Target, a minor tail protein from unclassified Caudoviricetes: MTRTTIVDVRRVFTERYVSQLQTLGYPTDGLSLERTESRAFIVVDDNDDRRPGPGVVGNGMEAGMIGGTAAEAYETLVTIAKTLEFAGGWMVQNAERVLR

Starting nanobody binder, numbered sequentially along its chain: QVQLQESGGGLVQPGGSLRLSCAASGGTIGIGLMSWVRQAPGEGREWVSSIIGKDSKTFYADSVKGRFTIARDNVKNTLYLLMDSLKSDDTAVYYCAKLQLDLSFRLVVHWGQGTQVTVSS

Predicted starting complex, target first:
């Protein structure tokens, strides 16, 4: 059995979360995956004011928290990424109707 | 804010070719869904072609498949439509459009000003 690692979290952040936001046209230059003093994972967007990344619910002590463990953070990012992938697929399938 | 400006339209004979350009400023064409849309006189808008994603996945309306090619140059921040084997039915104003989703999952469309293509003998 393999445990979810920090490397896994960084991979899903880069290859799915950020990548899908880019596909949808979101500016990603300010996005980052960070760790708190308590070693929790957060995703923040720092383009203008520091704020939670798109799709992240900013509850708790640190805005942008996605999980206290690598496993929790991974599952949060996968869940958000699936929602973004659905939105991207819908946009392509409906381009003719939207662009009228 | 993204601004899109088309160019390259003109008068061409049937069977001819044109390359349309869409120069973007205030945002990149390398992300989001980039599209070409045309409008003939007295008609509604007709989607022509789109390109999306880092792998440049392309899509075409049936009416232009095999004749038109969409491409982009991320260095010049410019979208292209290469039109071959032009027919009188291709006569229209051609618009560049960028589609993106906002944080509320609403589609936002940025339109260019359009460039006229006229195909006549």
């Amino acid at each position: 059995m393999t445990r979810t690692t920090i490397v896994d979290v960084r991979r899903v952040f880069t290859e799915r979360y950020v990548s899908q936001l880019q596909t949808l046209g979101y500016p990603t230059d300010g996005l980052s995956l960070e760790r708190t003093e308590s070693r929790a994972f957060i995703v923040v967007d720092d383009n203008d004011d520091r704020r939670p990344g798109p799709g992240v619910v900013g509850n708790g002590m640190e805005a942008g928290m996605i999980g206290g463990t690598a496993a929790e953070a991974y599952e949060t990012l996968v869940t958000i990424a699936k929602t973004l992938e659905f939105a991207g697929g819908w946009m392509v399938q409906n381009a003719e109707r939207v662009l009228r | 804010q993204v601004q899109l400006q088309e160019s390259g339209g003109g008068l061409v004979q049937p069977g001819g070719s044109l390359r349309l350009s869409c120069a973007a400023s205030g945002g990149t064409i390398g992300i989001g869904l980039m599209s070409w849309v045309r409008q003939a006189p007295g008609e509604g808008r007709e989607w022509v072609s789109s390109i999306i994603g880092k792998d440049s996945k392309t899509f075409y309306a049936d009416s232009v498949k095999g004749r038109f090619t969409i491409a982009r140059d991320n260095v010049k921040n410019t979208l292209y439509l290469l039109m071959d084997s032009l027919k009188s039915d291709d006569t229209a104003v051609y618009y560049c459009a960028k589609l993106q989703l906002d944080l509320s999952f609403r589609l936002v469309v940025h339109w260019g000003q359009g460039t006229q293509v006229t195909v006549s003998s």

All structures, and all gains or losses in binding, are computed rather than measured.

Round 1. Should we expect the binder mutations L99E + V109L to boost binding?

Result: No, expect a decline from the starting design. Both original CDR3 residues touch target L99, and binder L99 also meets target M91 and V98. The variant cannot be placed reliably. Burying a charged glutamate among these nonpolar residues is a plausible cost, though V109L may contribute.

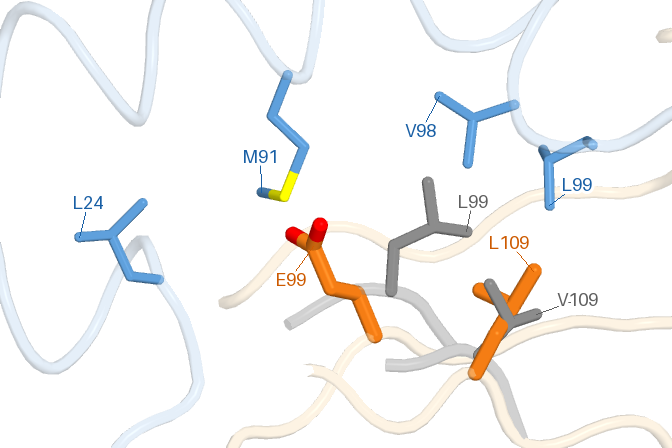
L99E + V109L overlaid on the earlier pose, with old side chains gray, new ones orange and target L24, M91, V98 and L99 blue. These views use one predicted model apiece and draw its polar contacts as dashes; the text goes by what most predictions agree on, which may be fewer bonds.

Round 2. After S35T + K54L + Q100S, is the binder predicted to attach better?

Result: No, less well than the start. Binder Q100 in CDR3 rests against target G25, while binder S35 and K54 only graze the target. The variant's position is uncertain, and these light contacts do not explain the decline.

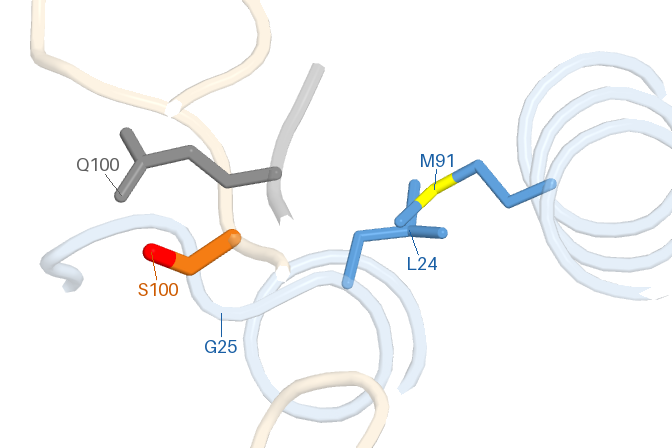
Q100S beside target L24, G25 and M91.

Round 3. Should L33I + L103T + F105L be considered a downgrade?

Result: Yes, a predicted downgrade. In the starting binder, L33 in CDR1 meets target M91, while in CDR3 L103 brushes target Y26 and F105 lies against target L84. No dependable complex emerges for the variant. Smaller CDR3 side chains may cover this surface less fully.

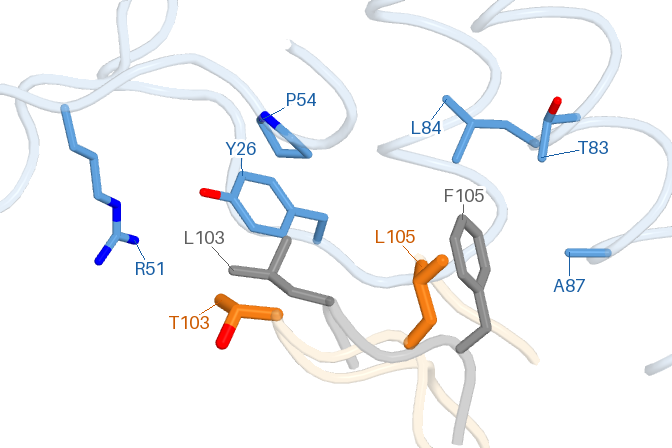
L103T + F105L overlaid on the earlier pose, near target Y26, T83, L84 and A87.

Round 4. Is I31L + L107P predicted to bind worse than the best design so far?

Result: No, far better, and both mutations are carried forward. In CDR1, L31 keeps isoleucine's contacts with target Q22 and G25 and adds the target loop residues Y26 and P27. In CDR3, P107 trades target M91 for W90 while keeping V98. Elsewhere, binder L33 gains target V92 and A95 and binder L99 gains A95, although binder G32 loses its backbone hydrogen bond to target T23.

Leucine branches farther from the backbone than isoleucine and may fit the target loop better, while proline may stiffen CDR3. Neither is tested alone, so neither can take the credit.

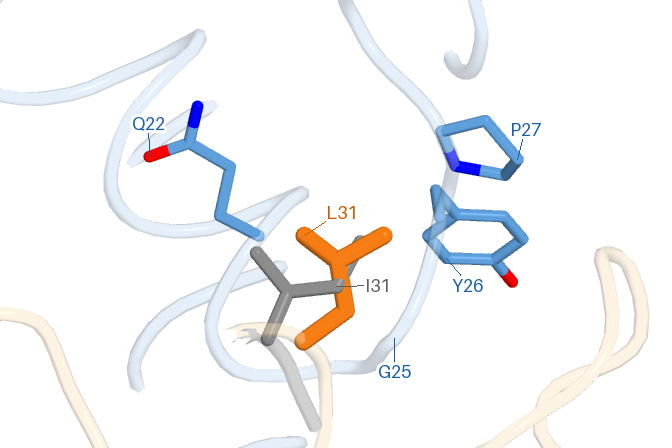
I31L beside target Q22, G25, Y26 and P27.

Round 5. By the computed estimate, does K54S + F59M + F105N strengthen, weaken or preserve binding?

Result: It weakens predicted binding greatly, so the round 4 design stays. There, binder K54 skims target S19, F59 in CDR2 meets target V92, and binder F105 covers target T83, L84 and A87. The variant has no trustworthy placement. Losing both aromatic rings probably sacrifices nonpolar packing against helical surfaces.

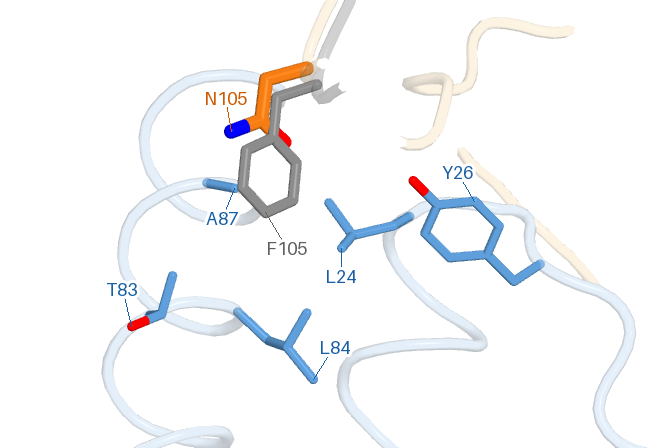
F105N beside target T83, L84 and A87.

Round 6. In which direction does G30Y + L33V + S35D push predicted binding?

Result: Sharply downward. Beforehand in CDR1, G30 lightly touches target Q22, L33 sits against target V92 and A95, and S35 grazes target L99. The new contacts are unresolved. Valine may be too short, and aspartate may bring an unwelcome charge beside the target's leucine.

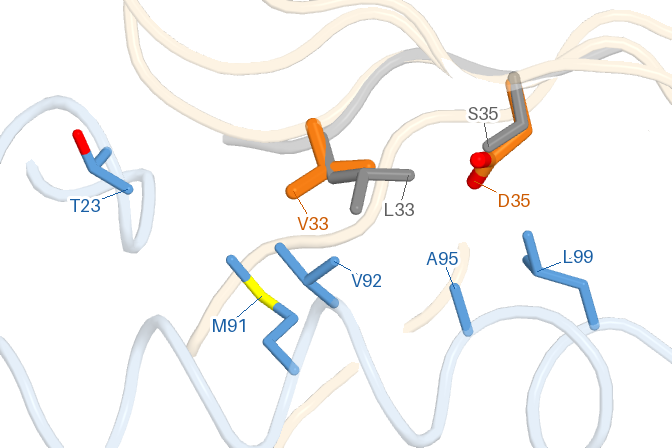
L33V + S35D overlaid on the earlier pose, near target V92, A95 and L99.

Round 7. Should we expect I52V + D55G + Q100G to boost binding?

Result: No, expect a steep decline. In CDR2, I52 touches target T23 and V92 and D55 has no consistent partner. Binder Q100 only brushes the target. The variant finds no convincing position, perhaps because the glycines make CDR2 and CDR3 too flexible.

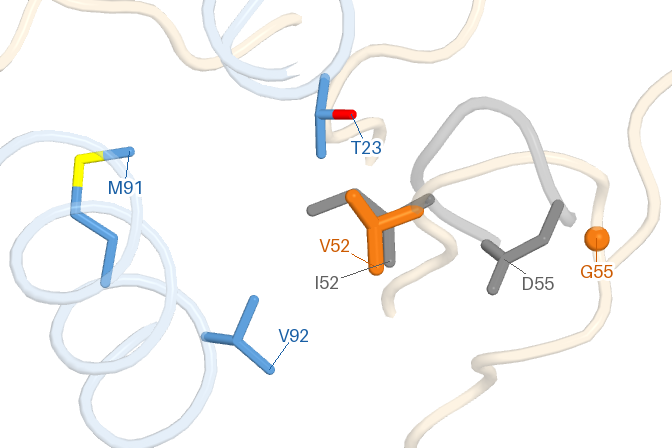
I52V + D55G with target T23, M91 and V92.

Round 8. After G30S + L33W + L99M, is the binder predicted to attach better?

Result: No, much less well. Binder L33 and L99 both meet target A95 and its helical neighbours, while binder G30 hardly reaches target Q22. The variant's fit is uncertain. Bulky tryptophan or flexible methionine may disturb this shared patch even though both are hydrophobic.

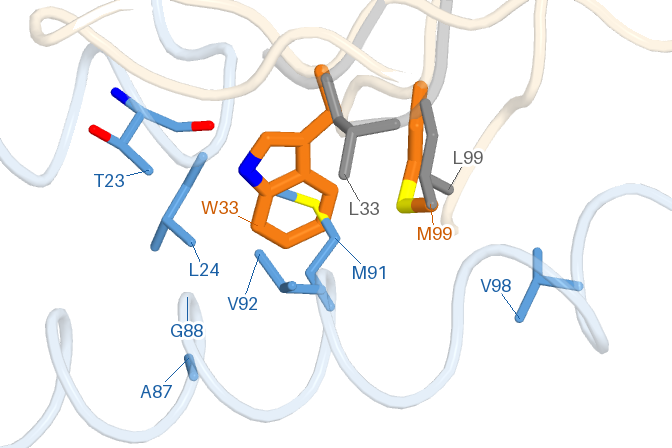
L33W + L99M overlaid on the earlier pose, near target M91, V92 and V98.

Round 9. Should G53L + Q100L be considered a downgrade?

Result: Yes, a large predicted downgrade. Binder G53 in CDR2 just reaches target T23, and binder Q100 skims target L24, G25 and M91. No reliable arrangement is found with the leucines. Position 53 may need glycine's small size or backbone freedom, but its effect is not isolated.

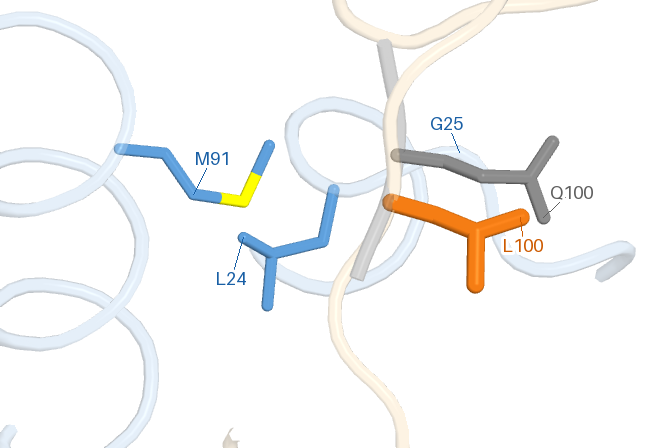
Q100L beside target L24, G25 and M91.

Round 10. Is L31Y + L99F + L103I predicted to bind worse than the best design so far?

Result: Yes, far worse. Binder L31 lies along the target's G25 to P27 loop, and binder L99 against target M91, A95 and V98. Binder L103 touches target Y26 and P54, with a backbone hydrogen bond to Y26. The variant cannot be positioned with confidence. Aromatic rings may crowd spaces that suit leucine.

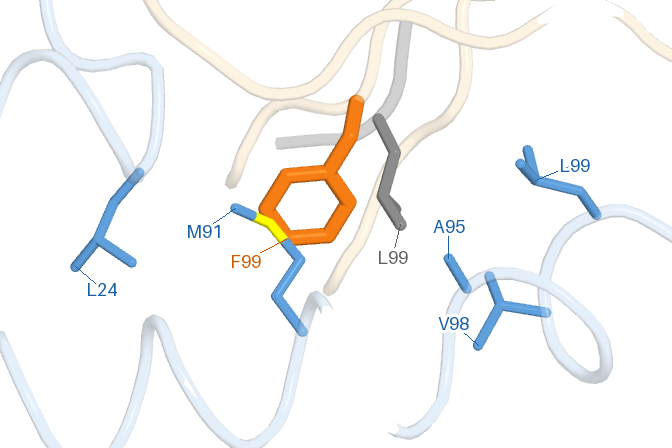
L99F overlaid on the earlier pose, near target M91, A95 and V98.

Round 11. By the computed estimate, does I29V + K54P + Q100R strengthen, weaken or preserve binding?

Result: It strengthens predicted binding, and all three mutations are kept. Binder P54 settles against target S19, which lysine only grazed. Binder position 29 still has no steady contact, and binder R100 brushes target L24, G25 and M91 as glutamine did. Proline's compact ring may steady CDR2 against the target helix, though the other mutations could also matter.

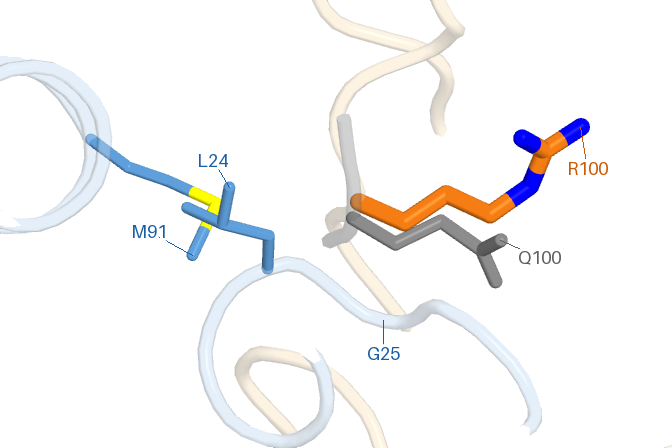
Q100R beside target L24, G25 and M91.

Round 12. In which direction does G32N + I52H + F105I push predicted binding?

Result: Far downward from the round 11 design. There, binder G32 forms a backbone hydrogen bond with target Q22, binder I52 meets target T23 and V92, and binder F105 covers the patch around target L84. The variant's contacts are unclear. A side chain at 32 could strain the backbone pairing, while polar histidine and a lost phenyl ring could impair packing.

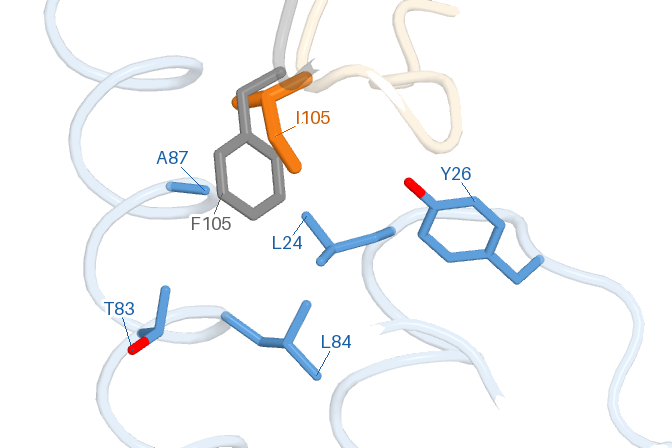
F105I beside target T83, L84 and A87.

Round 13. Should we expect L33I + L99K + F105A to boost binding?

Result: No, expect a large decline, with no dependable structure for the complex. Lysine puts a charge where binder L99 meets target M91, A95 and V98. Alanine removes the ring covering target T83, L84 and A87, and isoleucine reshapes a side chain touching target A95. Any of these could hurt.

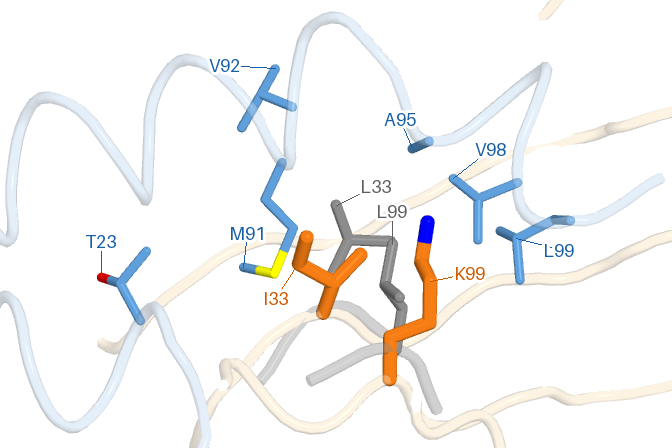
L33I + L99K overlaid on the earlier pose, near target M91, A95 and V98.

Round 14. After T28S + I52V + S56A, is the binder predicted to attach better?

Result: Yes, better, and all three mutations are carried forward. Binder V52 keeps target V92 but loses T23, while binder positions 28 and 56 have no steady contact before or after. The contacts do not explain the gain. I52V also appears in round 7, a reminder that a losing combination can contain an acceptable mutation.

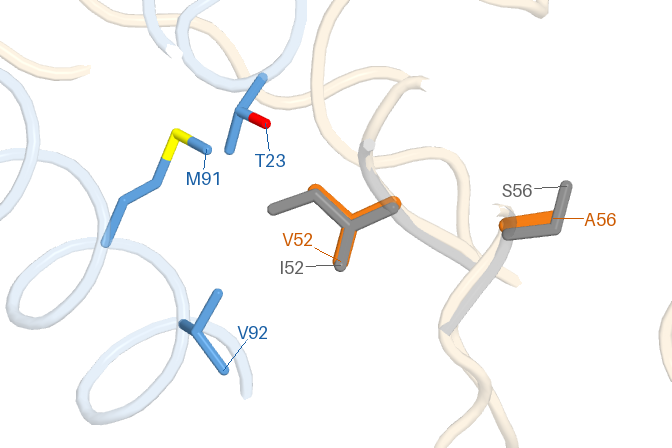
I52V + S56A with target T23, M91 and V92.

Round 15. Should L33F + L101V be considered a downgrade?

Result: Yes, a large predicted downgrade from the round 14 design. Binder F33 adds target M91 to V92 and A95. Binder V101 keeps its backbone hydrogen bond to target L24 and its contact with M91, but loses leucine's packing against L24, A87 and W90. Binder F105 also loses target T83 and L84. Valine seems too short here, and gains elsewhere apparently cannot compensate.

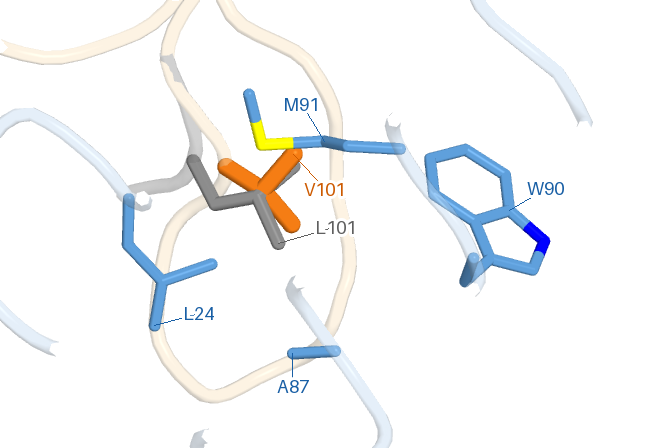
L101V beside target L24, A87, W90 and M91.

Round 16. Is G32P + P54K predicted to bind worse than the best design so far?

Result: Yes, far worse. Binder P32 touches target L24 and M91, but the backbone hydrogen bond to target Q22 disappears. Binder position 54 loses target S19, binder L31 loses target Y26 and P27, and binder L33 loses target A95. Proline, rigid and lacking an amide hydrogen, may distort CDR1, though the return to lysine may also cost something.

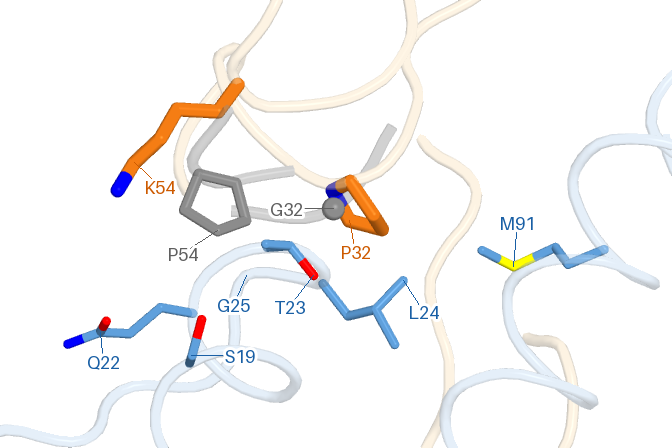
G32P + P54K with target S19, Q22, L24 and M91.

The best design overall comes from round 14 and is predicted to bind far better than the start. It carries T28S + I29V + I31L + I52V + K54P + S56A + Q100R + L107P.

Final sequence: QVQLQESGGGLVQPGGSLRLSCAASGGSVGLGLMSWVRQAPGEGREWVSSIVGPDAKTFYADSVKGRFTIARDNVKNTLYLLMDSLKSDDTAVYYCAKLRLDLSFRPVVHWGQGTQVTVSS

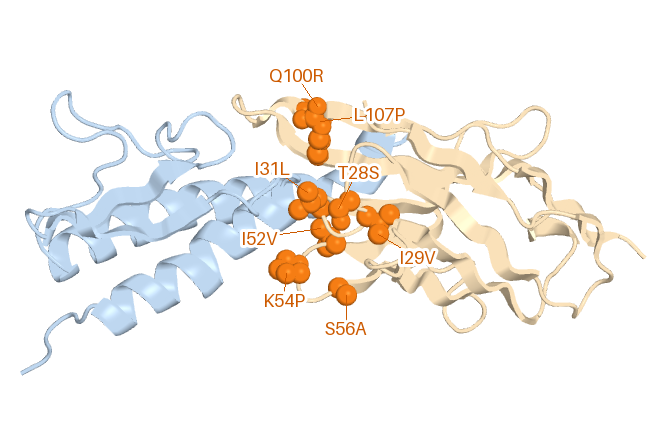
The final complex, with the target pale blue, the binder pale orange and side chains that differ from the start as orange spheres.

For this target, the predictions favor closely fitted nonpolar side chains. On the binder, that means leucines at 33 and 99 around target A95, L101 against target L24, A87, W90 and M91, and F105 over target T83, L84 and A87. Binder L31 and L103 meet the loop at target Y26, binder V52 and F59 cover target V92, and binder V37, V109 and W111 surround target L99. Backbone hydrogen bonds join binder G32 and L101 to target Q22 and L24, and prolines at 54 and 107 appear to suit target S19 and W90.

The predictions disfavor combinations that put charge at binder 99, replace L33, shrink L101 or F105, or give G32 a side chain. Since every round changes several residues, these preferences are inferences, but they suggest that shape matters as well as hydrophobicity.